Mutating a minibinder against an archaeal PIN domain protein

The target is a ribonuclease PIN domain-containing protein from a Candidatus Diapherotrites archaeon, possibly one domain of a longer chain.

Target sequence: MHYILDSAVFINASSFPFLSKNTYLMTSYCEAEVKEMTAKLRLEAAFHEGKLSITDPCPASIQVARSLILKHGDKRLSEADESVLALALEIVDRGDKVIVCTDDYSLQNLLKWRNIPFQGILQKGITKKRSFAKPPKTRQKK

Starting binder, 93 residues: NEEELERIVEEAMKQVDELDESGLPEPPSRKILREYARDFSAEELKEQAKAVREIYKEEVKAGASKSTLKMLRYTVKVLKEERKKQKRKEARQ

Predicted structure:
Amino acid sequence: MHYILDSAVFINASSFPFLSKNTYLMTSYCEAEVKEMTAKLRLEAAFHEGKLSITDPCPASIQVARSLILKHGDKRLSEADESVLALALEIVDRGDKVIVCTDDYSLQNLLKWRNIPFQGILQKGITKKRSFAKPPKTRQKK
Amino acid sequence: NEEELERIVEEAMKQVDELDESGLPEPPSRKILREYARDFSAEELKEQAKAVREIYKEEVKAGASKSTLKMLRYTVKVLKEERKKQKRKEARQ
């Protein structure tokens, strides 16, 4: 099973359950959104351990994704979200199964219109306020 | 067994000051880590080092390679160094 991970997998500092039987992909556009150091370190660890591959869609797939986004009329999809949709379409077009991991409602809506399976990221521990050491995040109230 | 894991992590953290850059994978460079640290207080840098320590613990539990574990220890080392610099700045009232 191919899983396309958006940047939130690493940004939210939650442990992601990588399984050796699955393939985990992230576009370089999503990788570029990972700016906070501990999130970068989690991504780097996953990459160096061979759990994650950085994979970009081809330009043609990006054009298809852009056309789909325009046809739906909207939105505020980032370049990273565009790349995720493009990679997902590319994988489906070659006959492989894919799941997109994202919490972005607008991206999920487009994936739904295209019958591409997706799952949320924050269903694990999100309301628990991170059993992770209390991060110095700005909105981490006290 | 959690107690043993914590002991292993604590021992590794005591030795970070002796690390050099040899054998690191492609990690954030010392320069990038210093740029990251520039806007943090000494207390915030202490909290960042604790966060990296928790990542180290998770990676030990996951059986991560020695090179991945060295990358994480080196990050703690650099954060400790930047915290010392920041503490000196803050002490100058």

The site is a mostly helical stretch of the target, where nonpolar M37, L41 and A45 lie among E36, T38, R42, E44, H48 and E49. The binder meets it with helices 2, 3 and 4 and nearby loops. All structures and binding outcomes here come from computation, and none has been measured. Mutations are always in the binder, and each variant is built on and compared with the current lead, initially the starting design.

Q48F/I55Q/E59D is predicted to bind far more weakly, and no reliable complex emerges. All three positions are on helix 3. In the lead, Q48 grazes target E36, M37 and T38, I55 rests against T38 and R42, and E59 against A45. A polar glutamine and a shorter acid may cover that surface poorly, but their effects cannot be separated from the phenylalanine's.

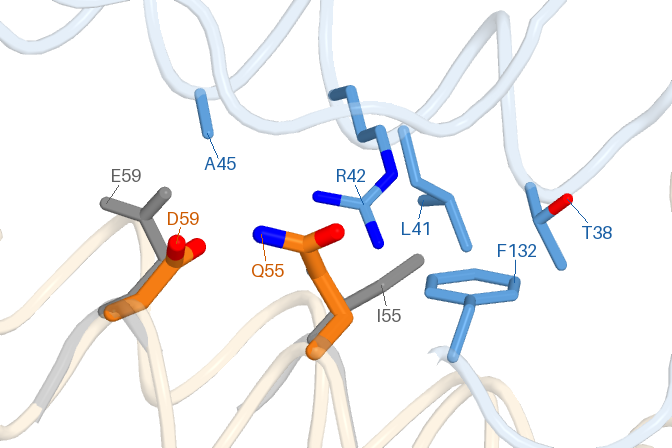
I55Q and E59D laid onto the lead's pose near target T38, R42 and A45, with old side chains gray, new ones orange and target residues blue. These views use one predicted model apiece and draw its polar contacts as dashes; the text follows the consensus of the predictions, so the two can differ.

With E26D/E47P/L72M, predicted binding is greatly reduced and the binder's placement becomes uncertain. Loop residue E26 only brushes target E44 and H48, while L72 on helix 4 meets target L41. E47 has no lasting contact, but a proline there could disrupt helix 3, so the flexible methionine need not be the cause.

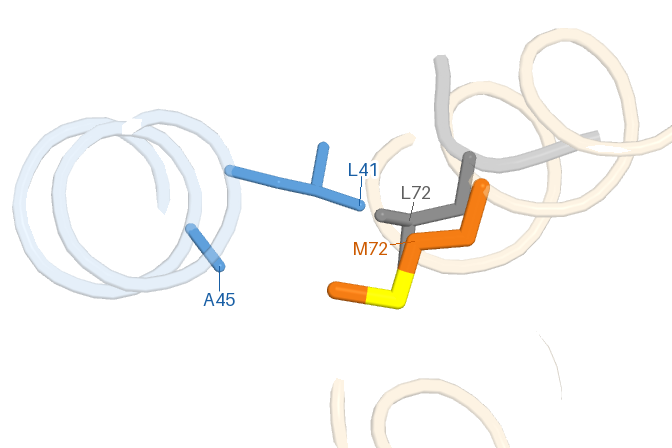
L72M beside target L41 and A45.

P27R/M71F/K77D is predicted to bind more weakly. Yet the loop arginine gains a salt bridge to target E44, and F71 on helix 4 adds target L41 to the methionine's contact with E44. Position 77, on the same helix, stays off the interface. The contacts do not explain the decline; losing a rigid proline or placing aspartate in a helix might.

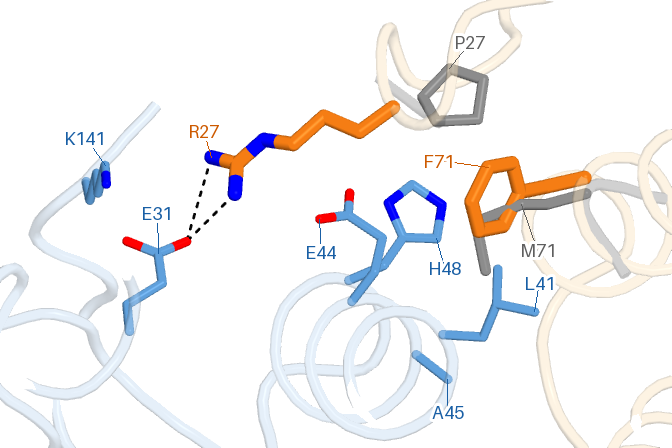
M71F and P27R with target L41, E44, A45 and H48.

Predicted binding is sharply reduced for Y36M/I55R/E59M, which has no dependable docked position. In the lead, Y36 on helix 2 hydrogen-bonds to target E36 and leans on M37, and methionine has neither its hydroxyl nor its ring. On helix 3, R55 would bring positive charge next to target R42, and M59 replaces the glutamate over A45.

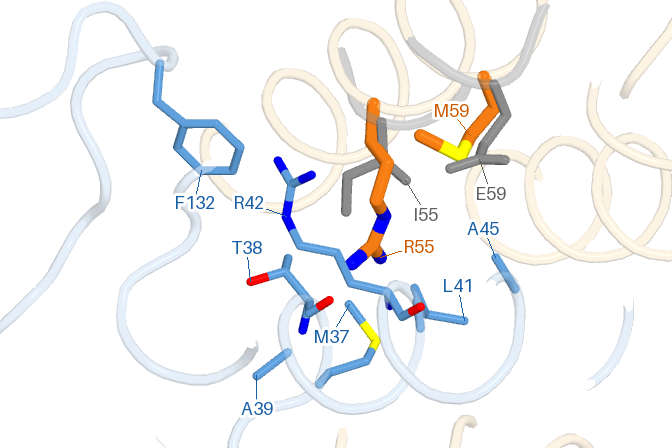
I55R and E59M laid onto the lead's pose near target T38, R42 and A45.

V52L/T68M/L79T is also predicted to bind much more weakly, without a settled pose. V52 on helix 3 touches target L41, where leucine might crowd. On helix 4, T68 sits against target A45 and E49 and hydrogen-bonds to the latter, which methionine's side chain cannot do, and threonine offers target M37 less nonpolar surface than L79 does.

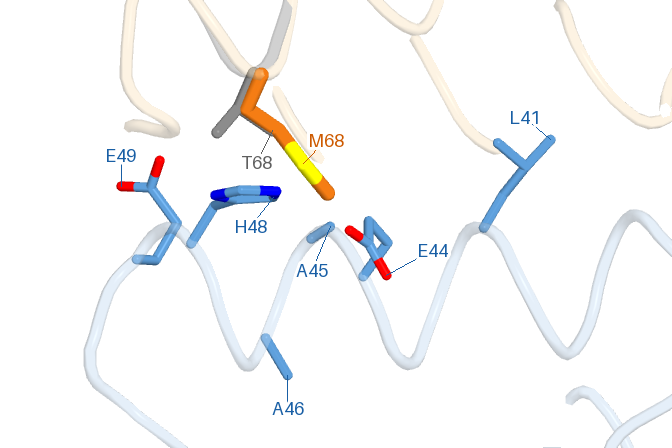
T68M laid onto the lead's pose near target A45, H48 and E49.

E26K alone greatly reduces predicted binding, and the complex can no longer be modelled with confidence. The loop glutamate makes only glancing contact with target E44 and H48, and a lysine near E44 might look favorable. The contacts leave this result unexplained, though E26 may help shape the binder's own loop.

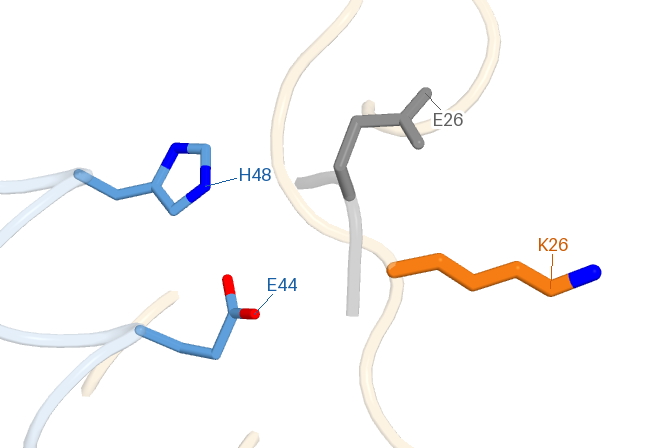
E26K near target E44 and H48.

For I55S/E59P/L79F, predicted binding is much reduced and no clear pose is found. Serine removes most of the side chain lying on target T38 and R42, proline may distort helix 3 where it meets A45, and phenylalanine adds bulk beside M37. Any of these could be responsible.

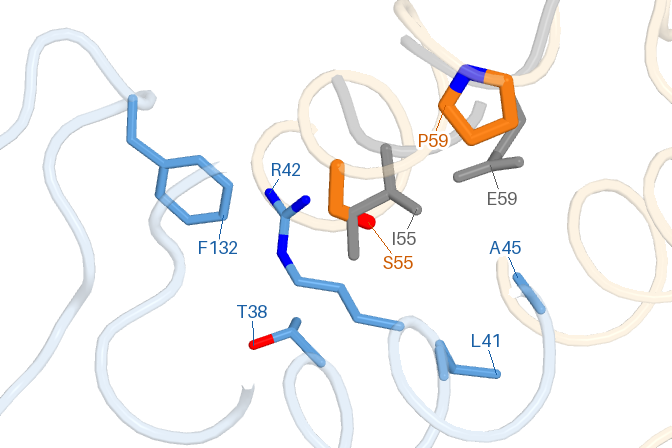
I55S and E59P laid onto the lead's pose near target T38, R42 and A45.

The single mutation Y36I is predicted to bind far more weakly, leaving the docking unresolved. Isoleucine is hydrophobic, but it lacks the hydroxyl that bonds to target E36 and the flat ring that covers M37. Its branching near the backbone may also fit helix 2 less well. Nonpolar character alone seems insufficient here.

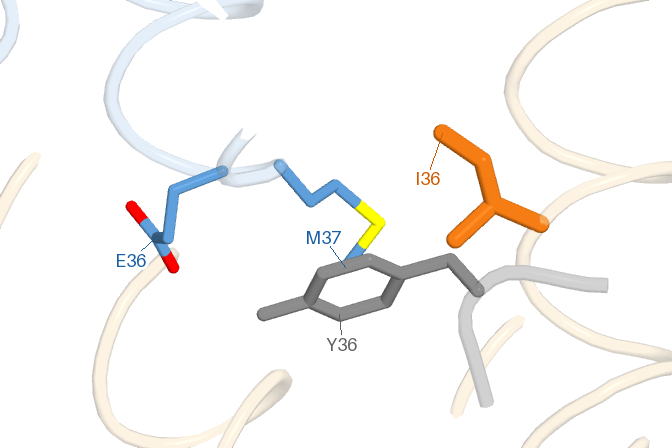
Y36I beside target E36 and M37.

E58W leaves predicted binding essentially unchanged. The helix 3 glutamate gives up its salt bridge to target R42, and the tryptophan settles against target S15 as the binder shifts. The new contact may offset the lost one, which suggests the salt bridge is replaceable. The starting design remains the current lead.

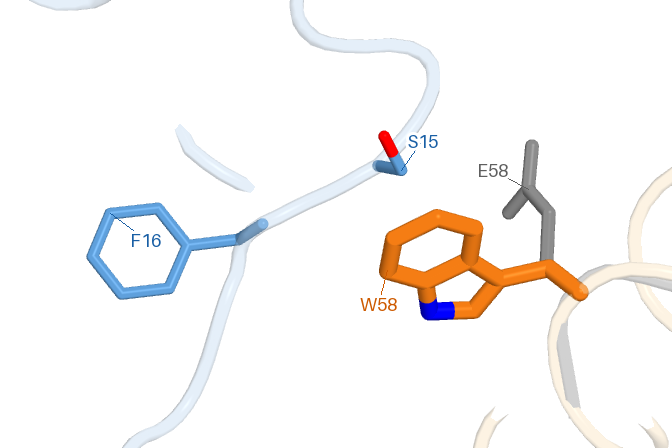
E58W near target S15 and F16, with the old binder laid onto the new pose.

Y36V/E59S/A62N is predicted to bind much more weakly and yields no trustworthy pose. Valine, like isoleucine, cannot reproduce the tyrosine's contacts with target E36 and M37, which may be explanation enough. On helix 3, serine also shortens the side chain over target A45, and asparagine enlarges one that just reaches target K51.

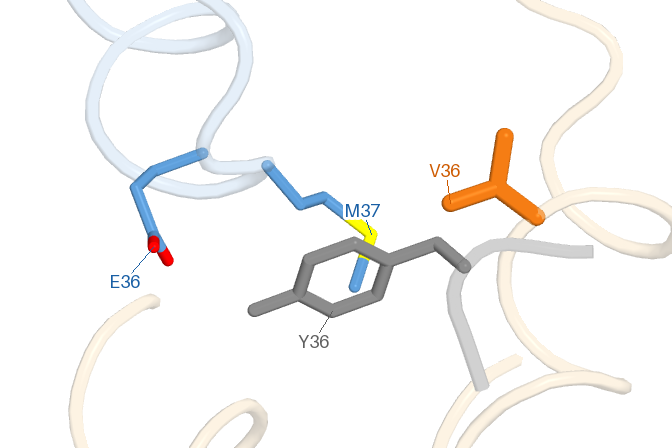
Y36V beside target E36 and M37.

Predicted binding drops steeply with Q48Y/E58F/E59D, and the binder finds no definite position. Phenylalanine removes the salt bridge to target R42, although tryptophan there was tolerated. Suspicion therefore falls more on the ring at 48, near target E36, M37 and T38, or the shorter acid over A45. That pairing also occurs in Q48F/I55Q/E59D, so the two remain confounded.

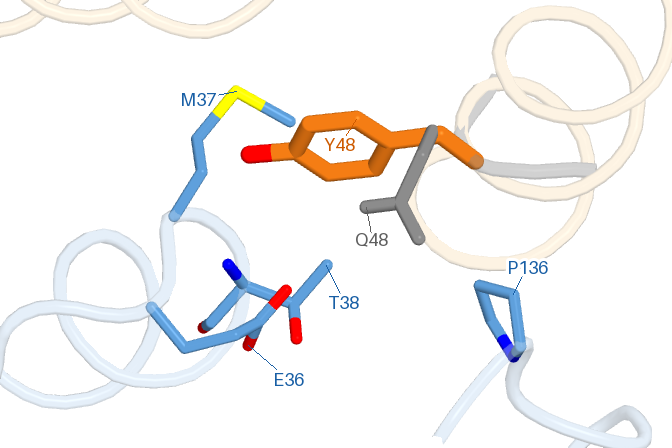
Q48Y laid onto the lead's pose near target E36, M37 and T38.

E59Q/R73K/R83E is predicted to bind more tightly and becomes the current lead. Q59 keeps the glutamate's length and its contact with target A45 but drops the negative charge, which may help near target E49. Positions 73 and 83 on helix 4 have no persistent target contact before or after. They could still act through charge or helix stability, so the gain belongs to the set.

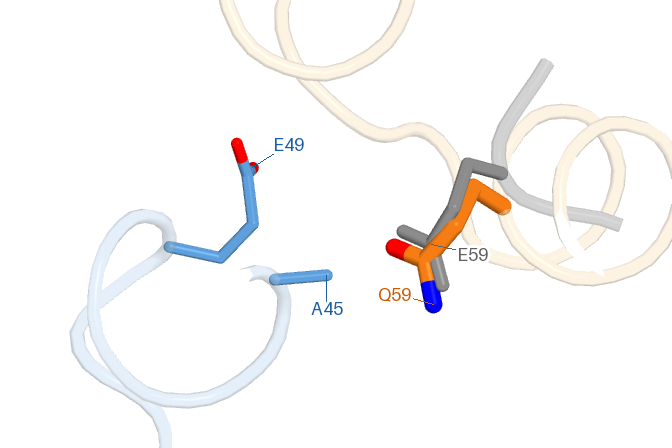
E59Q near target A45 and E49.

E26Y/E58P/A64V is predicted to bind far more weakly than this new lead, with no convincing complex. Proline removes the salt bridge to target R42 and probably strains helix 3. Valine adds bulk where loop residue A64 fits against target E49. E26 has no stable contact in this lead, though its earlier sensitivity to lysine keeps it under suspicion.

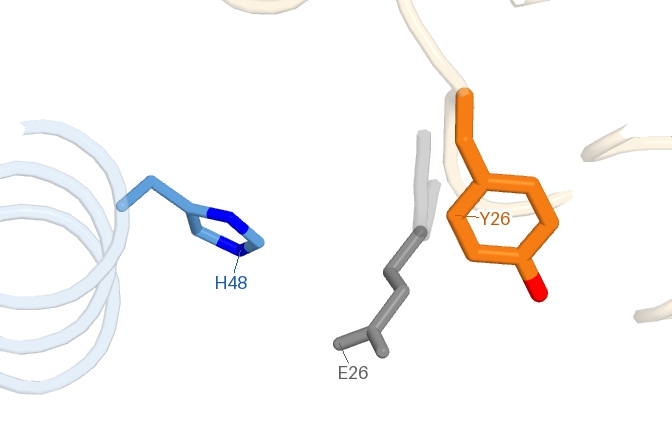
E26Y laid onto the lead's pose near target H48.

With Y36M/I55Q/T68Q, predicted binding is again greatly reduced and the pose is undetermined. The variant removes the ring from target M37, puts a polar group against T38 and R42, and replaces the threonine that touches A45 and bonds to E49. Glutamine can hydrogen-bond too, but its extra length may misplace the donor.

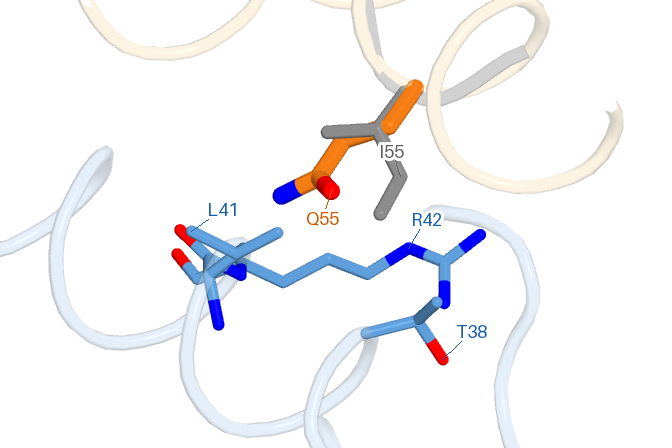
I55Q laid onto the lead's pose near target T38, L41 and R42.

Predicted binding is improved by P28F/I55V/M71F, which is carried forward as the current lead. Loop position 28, previously without a regular contact, now lays a ring on target L41 and E44. F71 reaches L41, E44, A45 and H48, where methionine met only E44, and V55 retains the contacts with T38 and R42. Broader cover around L41 is a plausible cause. M71F also belongs to the weaker P27R/M71F/K77D, so it does not ensure a gain.

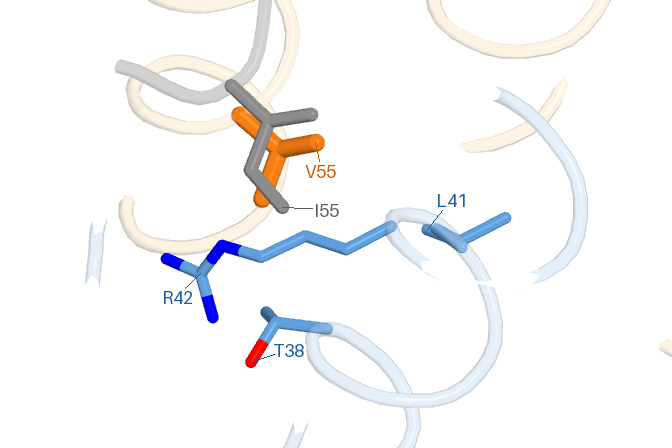
I55V beside target T38, L41 and R42.

Y36N/T75Q/L79M is predicted to bind far more weakly. In this lead Y36 lies on target M37 and hydrogen-bonds to its backbone, whereas the short asparagine loses touch with the target. Binder F71 also loses its contact with target E44. On helix 4, Q75 and M79 turn faint contacts into firmer ones with target L41 and M37 respectively, apparently too little to compensate.

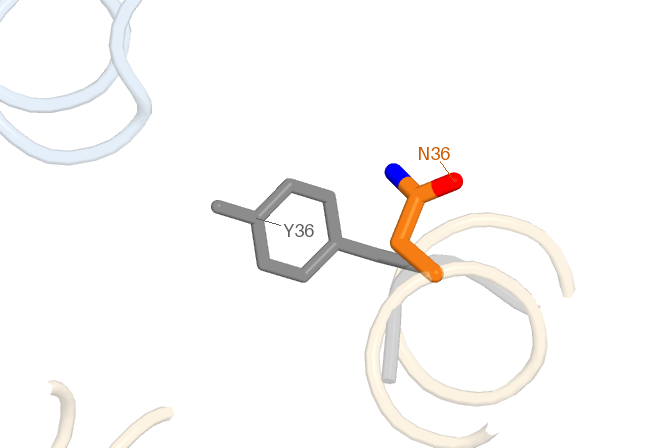
Y36N, with the old binder laid onto the new pose and no target residue close enough to be drawn.

T75V is predicted to bind more tightly and takes over as the current lead. The helix 4 threonine only skims target M37 and L41. Valine has nearly the same shape, with a methyl in place of the hydroxyl, and sits against L41, a likely better match for that nonpolar side chain. The binder also shifts, bringing its P25 onto target E44 and its F28 onto target K40 and F132. The gain is this mutation's alone, though some may come through the new pose.

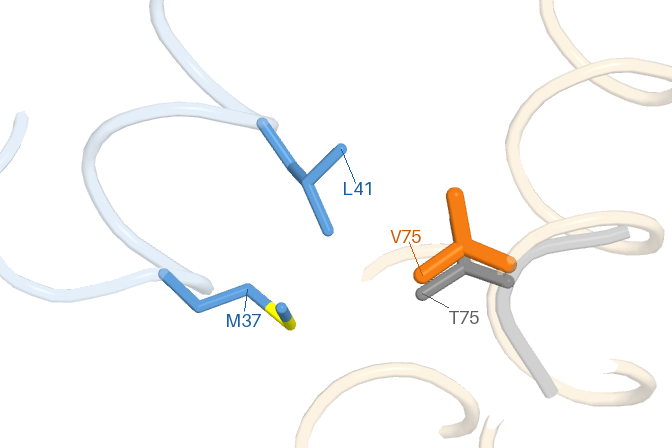
T75V near target M37 and L41, with the old binder laid onto the new pose.

For Q48N/A64R/S67I, predicted binding is greatly reduced and no pose is well supported. S67 on helix 4 hydrogen-bonds to target H48, which isoleucine's side chain cannot do. Arginine might pair with target E49 but is much larger than the loop alanine that brushes it, and asparagine shortens a side chain at the fringe of target E36 and M37. The individual costs are unknown.

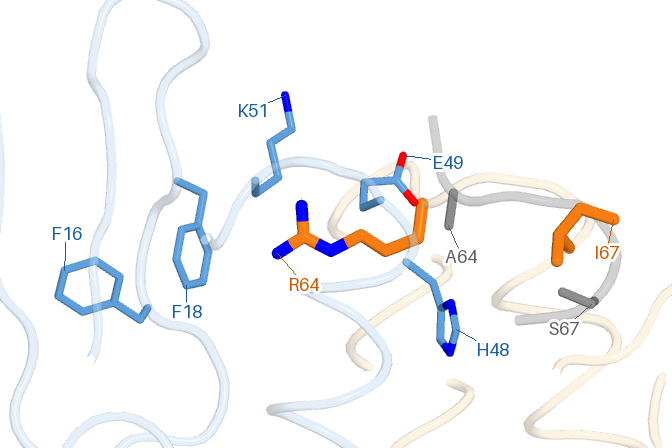
A64R and S67I near target H48, E49 and K51.

The best design overall is the T75V lead, which carries P28F/I55V/E59Q/M71F/R73K/T75V/R83E. It is predicted to bind far more tightly than the start, with a confidently modelled interface.

Final sequence: NEEELERIVEEAMKQVDELDESGLPEPFSRKILREYARDFSAEELKEQAKAVREVYKEQVKAGASKSTLKFLKYVVKVLKEEEKKQKRKEARQ

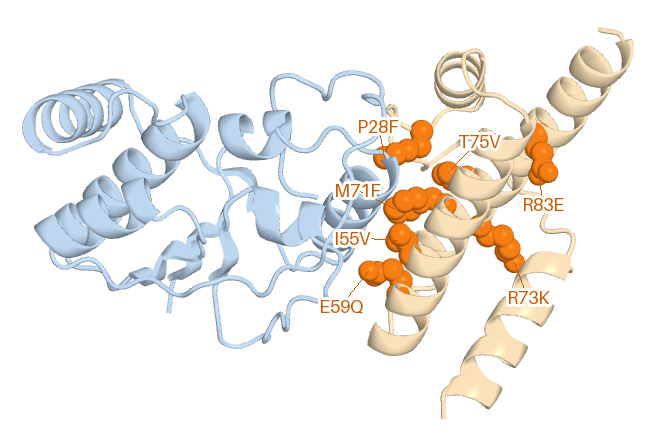
The final complex, with the target pale blue, the binder pale orange and side chains that differ from the start as orange spheres.

The predictions favor nonpolar cover around target L41, supplied by binder F28, V52, F71, L72 and V75, with the two rings also reaching target E44. The clearest single preference there is valine over threonine at 75. Target M37 is met by binder Y36, V52 and L79, and every variant replacing Y36 is predicted to bind much more weakly. Target F132 gathers binder F28, I32, L33 and Y36. Against target T38 and R42, position 55 appears to suit a branched nonpolar residue, and over target A45 the preferred design has glutamine at 59, though neither position was varied alone.

Polar groups line the edges. Binder S65 and T68 hydrogen-bond to target E49, and S67 to target H48. Target R130 bonds to the backbone of binder D39, forms a salt bridge with binder E44 and touches binder F40. Binder E58 pairs with target R42, although tryptophan there does about as well in the starting design.

The predictions argue most directly against isoleucine at 36 and lysine at 26. On the weaker evidence of combined mutations, they also disfavor prolines in helix 3, rings at 48, polar or charged residues at 55, and larger replacements for A64, S67 and T68.